# Side-chain edits in a minibinder against a Weeksellaceae flavodoxin-like protein

A histidine sits on a loop just past the end of a helix, offering a ring that can both take hydrogen bonds and lie against nonpolar side chains. It marks the site on our target, a flavodoxin-like fold domain-containing protein from Weeksellaceae, and the binder facing it is a helical minibinder of 80 residues. All the structures and outcomes here are computed predictions, with no experimental measurement behind them.

Target sequence: MNKQIIINGSHHRTGKTTELIKEIYPEITSLKLIDFTIEIYNYDEVYSDKDQFLEIINQILAYDEIIFATPVYWYSMSSLMKIFFDRLTDLIGSQEPIGRKLMGKKVRVITSSIGNHLGENFFLPFEETVTYMHLEYLGGKHYLNKK

Starting binder sequence: MSEEERQALQRRFRDAHRKLSRLFLNPESTPEQIDAAIAELKAAADAFNEAAGDPNDPDAKKIRKGYNYAKNYWEEQKAQ

That histidine is the target's His134. In the starting design, His17, Ser21 and Phe24 of binder helix 1 gather around it, while Arg18 on the same helix forms a salt bridge with target Glu128. From binder helix 3, Tyr69 lies across a broad patch that includes His134, and Asn72, Tyr73 and Glu76 meet target Arg100.

## 1. E76F

Phenylalanine replaces Glu76 on binder helix 3, and predicted affinity falls. The glutamate forms a salt bridge with target Arg100. An aromatic ring can in principle stack against arginine, but the model cannot place this design with confidence, so the likely reading is that a ring does not make up for the lost charge.

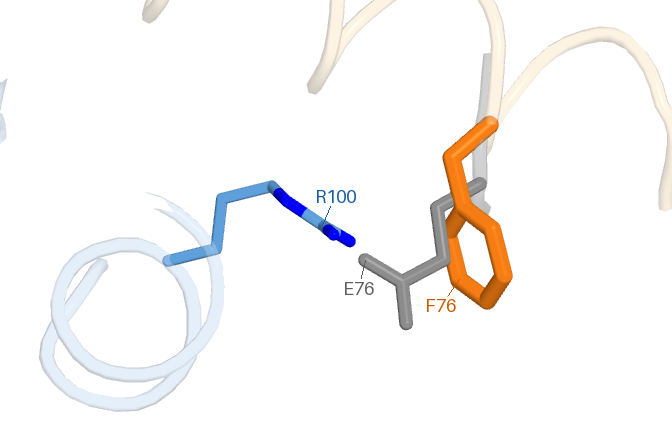
E76F beside target Arg100, with the old side chain in gray, the new one in orange and the target in blue. These views use one predicted model apiece and draw its polar contacts as dashes; the discussion ignores those that don't recur across predictions.

## 2. F24Q

With glutamine in place of Phe24 on helix 1, the design is less likely to bind, by the model. The phenylalanine rests against target His134. There is no reliable pose for the glutamine design, but a flexible, polar amide is presumably a poor substitute for that flat surface.

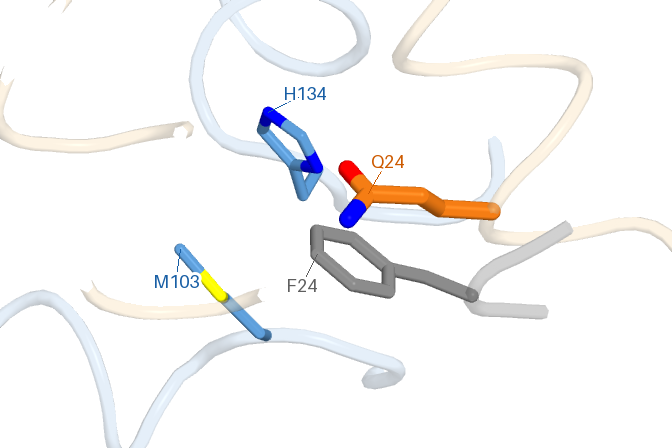
The F24Q edit with target Met103 and His134.

## 3. K65N

Changing Lys65 on helix 3 to asparagine leaves predicted affinity about where it was. The lysine only grazes target Ile92, whereas the asparagine settles against it. Elsewhere, binder Leu25 loses its contact with target Gly104. These small changes may offset each other or simply matter little, and the starting design remains the best design so far.

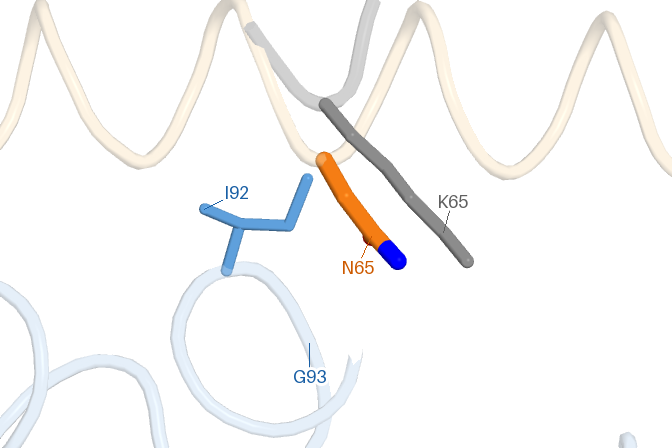
K65N next to target Ile92 and Gly93.

## 4. K65F

A phenylalanine at the same position makes the design neither more nor less likely to bind, by the model. The ring covers target Ile92 and Gly93, more than the lysine reaches, and binder Leu25 again leaves target Gly104. Since a charged chain, a small amide and an aromatic ring fare alike, position 65 looks tolerant. Lys65 stays.

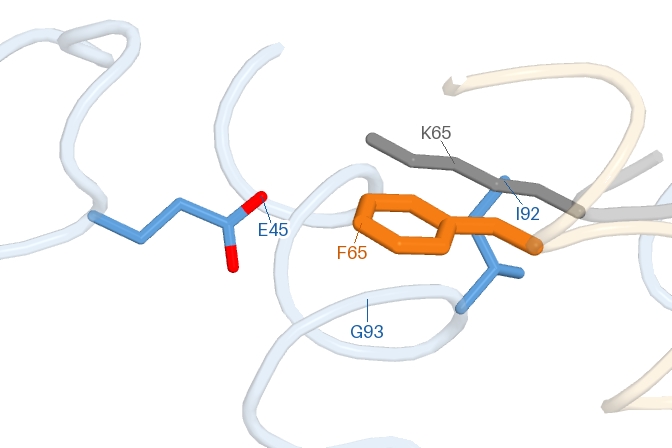
K65F with target Glu45, Ile92 and Gly93.

## 5. A70K

Ala70 on helix 3 becomes lysine, and predicted affinity drops. The alanine's methyl group just brushes target Met103 and His134. The lysine design has no dependable pose to inspect, but a long, charged side chain could well crowd this spot, or be partly buried with no partner for its charge.

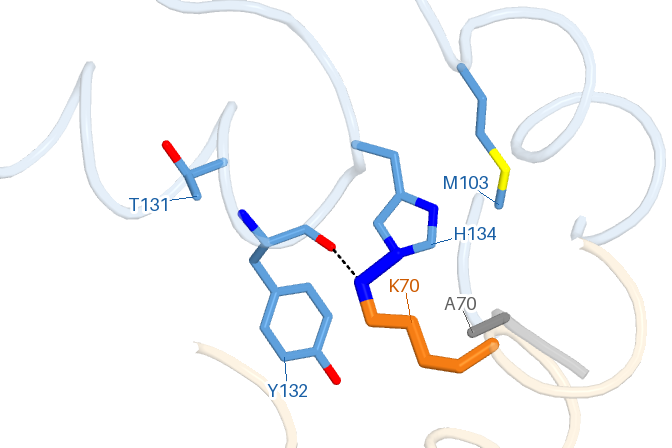
A70K among target Met103, Thr131, Tyr132 and His134.

## 6. Y69A

Cutting Tyr69 on helix 3 back to alanine makes binding less likely in the model. The tyrosine touches target Ile92, Glu96, Gly99, Arg100, Met103, Met133 and His134, and it hydrogen-bonds to the backbone of Gly99. A methyl group can neither span that patch nor supply that bond, which probably explains why the binder no longer finds a well-defined position.

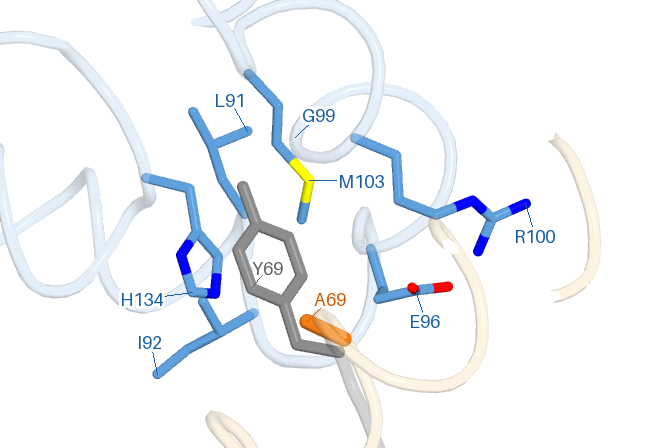
Y69A with target Leu91, Ile92, Glu96, Gly99, Arg100, Met103 and His134.

## 7. E76A

When binder Glu76 becomes alanine, predicted affinity falls. Alanine cannot keep the salt bridge to target Arg100, and the modelled complex becomes uncertain. Because a small side chain loses ground as the bulky phenylalanine does, the missing carboxylate is a better explanation than crowding.

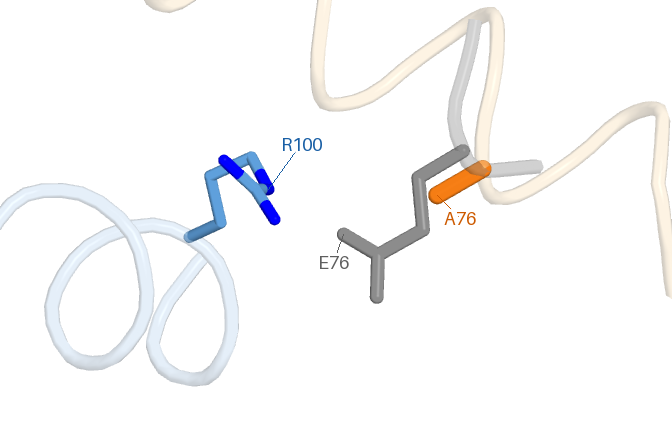
The E76A edit and target Arg100.

## 8. Y69E

Glutamate at binder position 69 lowers predicted affinity. It removes the ring that lies against target Ile92, Met103 and Met133, and no convincing pose emerges. Target Arg100 might seem a ready partner for an acid, but target Glu96 borders the same patch and much of the rest is nonpolar, so a negative charge is probably costly here.

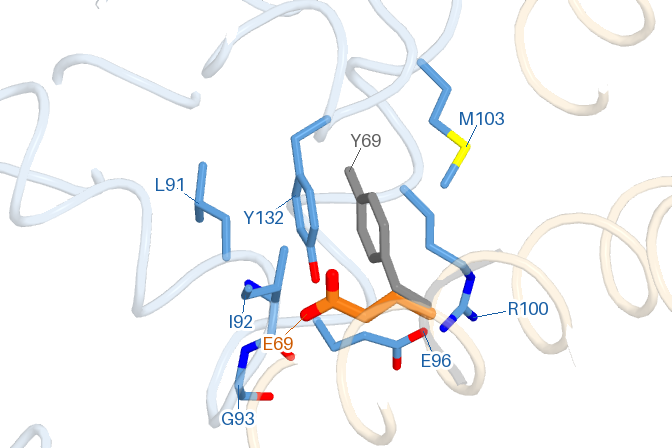
Y69E laid onto the earlier design's pose, with target Leu91, Ile92, Gly93, Glu96, Arg100, Met103 and Tyr132.

## 9. F24M

Methionine takes the place of binder Phe24, and the model rates the design less likely to bind. The edit keeps the position hydrophobic but gives up the ring that meets target His134, and where the methionine would sit is unclear. Taken with the glutamine result, this suggests that the rigid aromatic face matters beyond its nonpolar character.

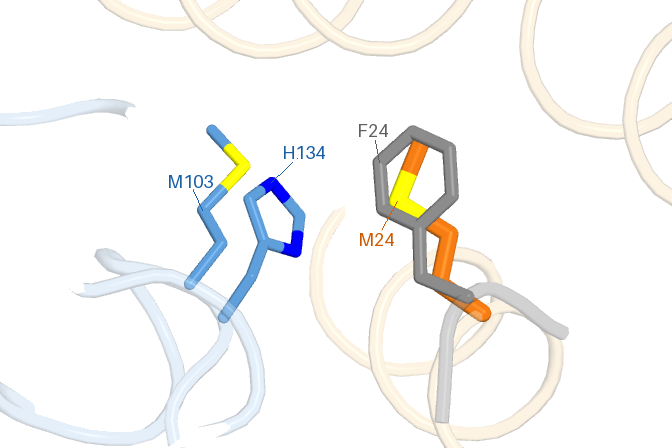
F24M beside target Met103 and His134.

## 10. Y69I

With isoleucine replacing binder Tyr69, predicted affinity goes down. Isoleucine ought to suit the target's nearby methionines, but it is short, branched and has no hydroxyl for the backbone of target Gly99. As with alanine and glutamate, the binder's placement is unreliable. The patch seems to favor tyrosine's combination of reach, flatness and hydrogen bonding, though these edits do not separate those features.

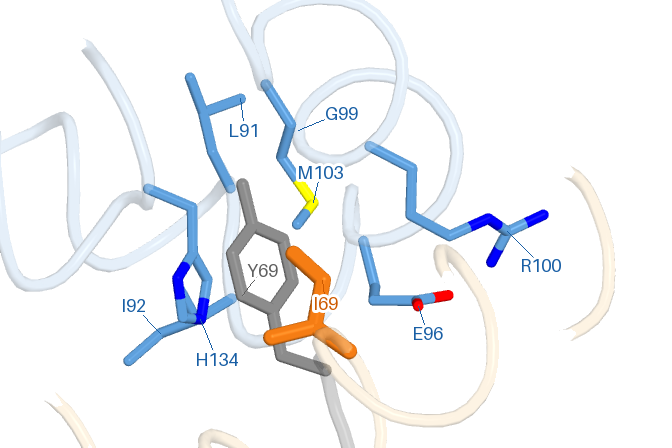
Y69I among target Leu91, Ile92, Glu96, Gly99, Arg100, Met103 and His134.

## 11. H17W

Swapping His17 on helix 1 for tryptophan leaves the design less likely to bind, by the model. The histidine sits against target Tyr132 and His134, hydrogen-bonding to His134 and to the backbone of Tyr132. The larger indole may be unable to fit while keeping that geometry, although without a trustworthy pose this remains an inference.

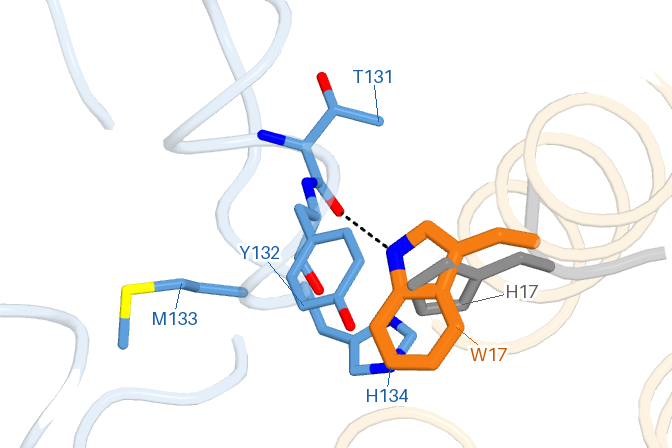
H17W with target Thr131, Tyr132, Met133 and His134.

## 12. Y73V

Tyr73 on helix 3 is changed to valine, and predicted affinity declines. One helical turn beyond binder Tyr69, this ring leans on target Arg100 and Met103. Valine keeps its bulk close to the backbone and probably cannot cover those long side chains, though the model gives no firm picture of the resulting complex.

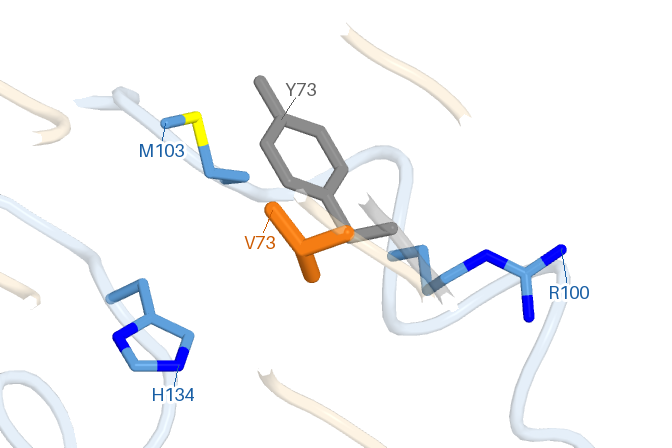
Y73V near target Arg100, Met103 and His134.

## 13. E76T

Threonine at binder position 76 reduces the modelled likelihood of binding. Its hydroxyl is polar, but it has neither the length nor the charge that glutamate brings to target Arg100, and the pose is again uncertain. Aromatic, small and polar replacements all fare worse, which points to the salt bridge as their shared loss. The best design so far is still the starting one.

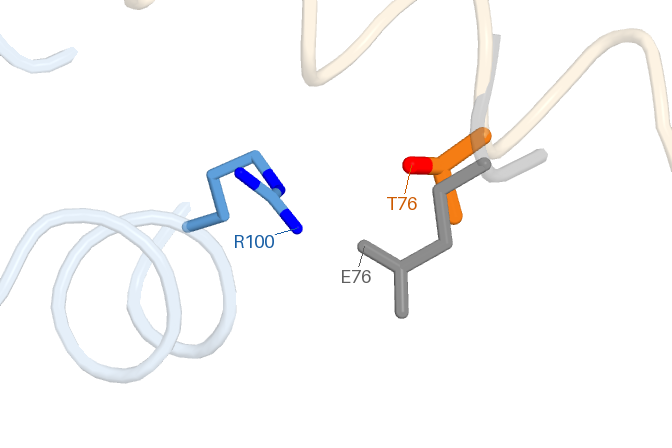
E76T alongside target Arg100.

## 14. H17N

Asparagine replaces binder His17, and predicted affinity rises sharply. The amide keeps the hydrogen bonds to target His134 and the Tyr132 backbone while giving up the ring's packing against those residues. Around it, helix 1 makes new contacts: binder Phe13 meets target Tyr132, binder Leu20 meets target His134, and binder Arg18 adds a salt bridge to target Glu127. Binder Leu25 slips away from target Gly104.

A plausible reading is that the smaller side chain satisfies the same polar partners while letting its neighbors sit closer to the target, which would also fit the result with bulky tryptophan. H17N is carried forward in the best design so far.

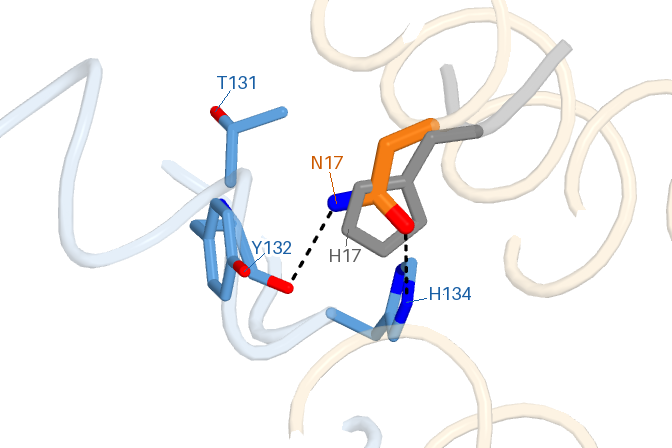
H17N with target Thr131, Tyr132 and His134.

## 15. A70S

Changing binder Ala70 to serine, on top of H17N, makes the design more likely to bind, by the model. Where alanine only skims target Met103 and His134, the serine hydroxyl forms a hydrogen bond with His134. That bond is the probable source of the gain, and unlike lysine, serine brings its polar group with very little added bulk. The best design so far now carries H17N and A70S.

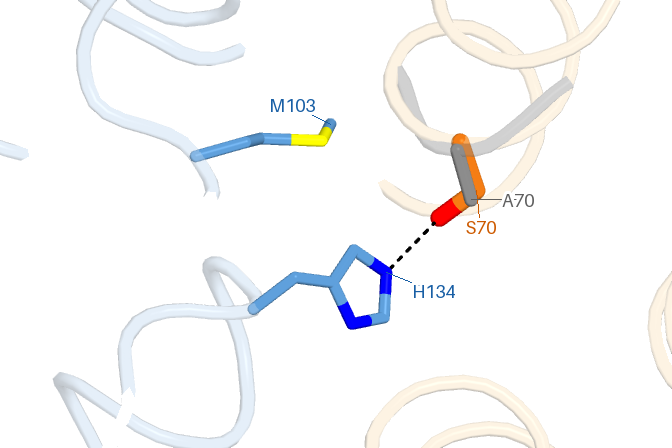
A70S next to target Met103 and His134.

## 16. N17E

Binder Asn17 becomes glutamate, and predicted affinity falls steeply from that of the best design so far. The glutamate lies against target Tyr132 and His134 but makes none of the asparagine's hydrogen bonds. The binder also loses the contact of its Phe13 with target Tyr132, the salt bridge from its Arg18 to target Glu127, and the packing of its Lys65 against target Ile92.

Asparagine and histidine can each donate a hydrogen bond to a backbone carbonyl, whereas a carboxylate can only accept. That mismatch, along with the extra length and charge, probably unsettles the surrounding interface. Asn17 is kept.

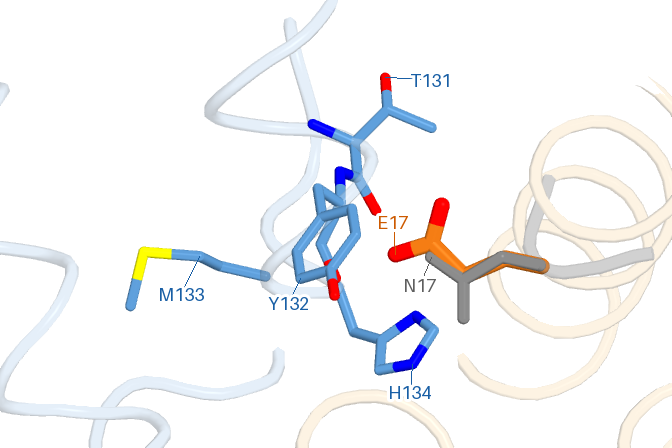
N17E with target Thr131, Tyr132, Met133 and His134.

## The final design and what the target wants

The best design overall is the one from edit 15, carrying H17N and A70S. Its predicted affinity is far above that of the start, and its interface is modelled with confidence.

Final binder sequence: MSEEERQALQRRFRDANRKLSRLFLNPESTPEQIDAAIAELKAAADAFNEAAGDPNDPDAKKIRKGYNYSKNYWEEQKAQ

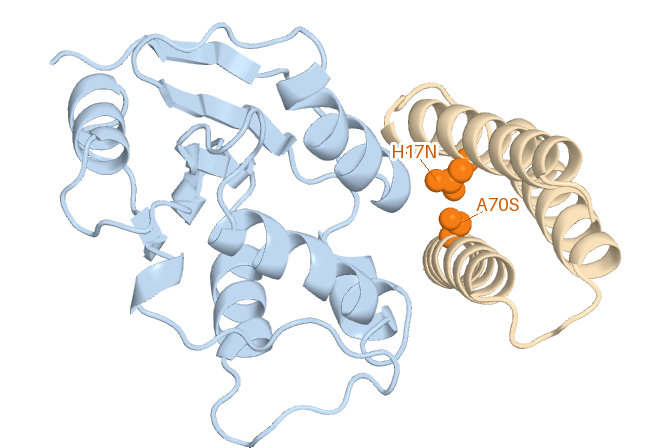
The whole final complex, with the target in pale blue, the binder in pale orange and the changed side chains, Asn17 and Ser70, as orange spheres.

The predictions favor a binder that surrounds target His134 with compact hydrogen-bonding groups and nonpolar cover. Binder position 17 does best with a small, neutral donor, asparagine, which also reaches the backbone of target Tyr132, and position 70 does best with serine. The cover comes from binder Leu20 and Phe24, with the aromatic ring at 24 preferred to glutamine or methionine.

On binder helix 3, the model favors tyrosine at 69 to span the patch around target Met103 and bond to the Gly99 backbone, tyrosine at 73 against target Arg100 and Met103, and glutamate at 76 to pair with that arginine. The final design also has salt bridges from binder Arg14 and Arg18 to the acidic patch of target Glu127 and Glu128, though no edit tests them directly. Binder position 65 appears flexible in what it accepts, even though its lysine pairs with target Glu45 in the final complex.

The changes to avoid, by these predictions, are bulk or negative charge at binder position 17, a long charged side chain at 70, removal of the rings at 24, 69 or 73, and a neutral residue at 76.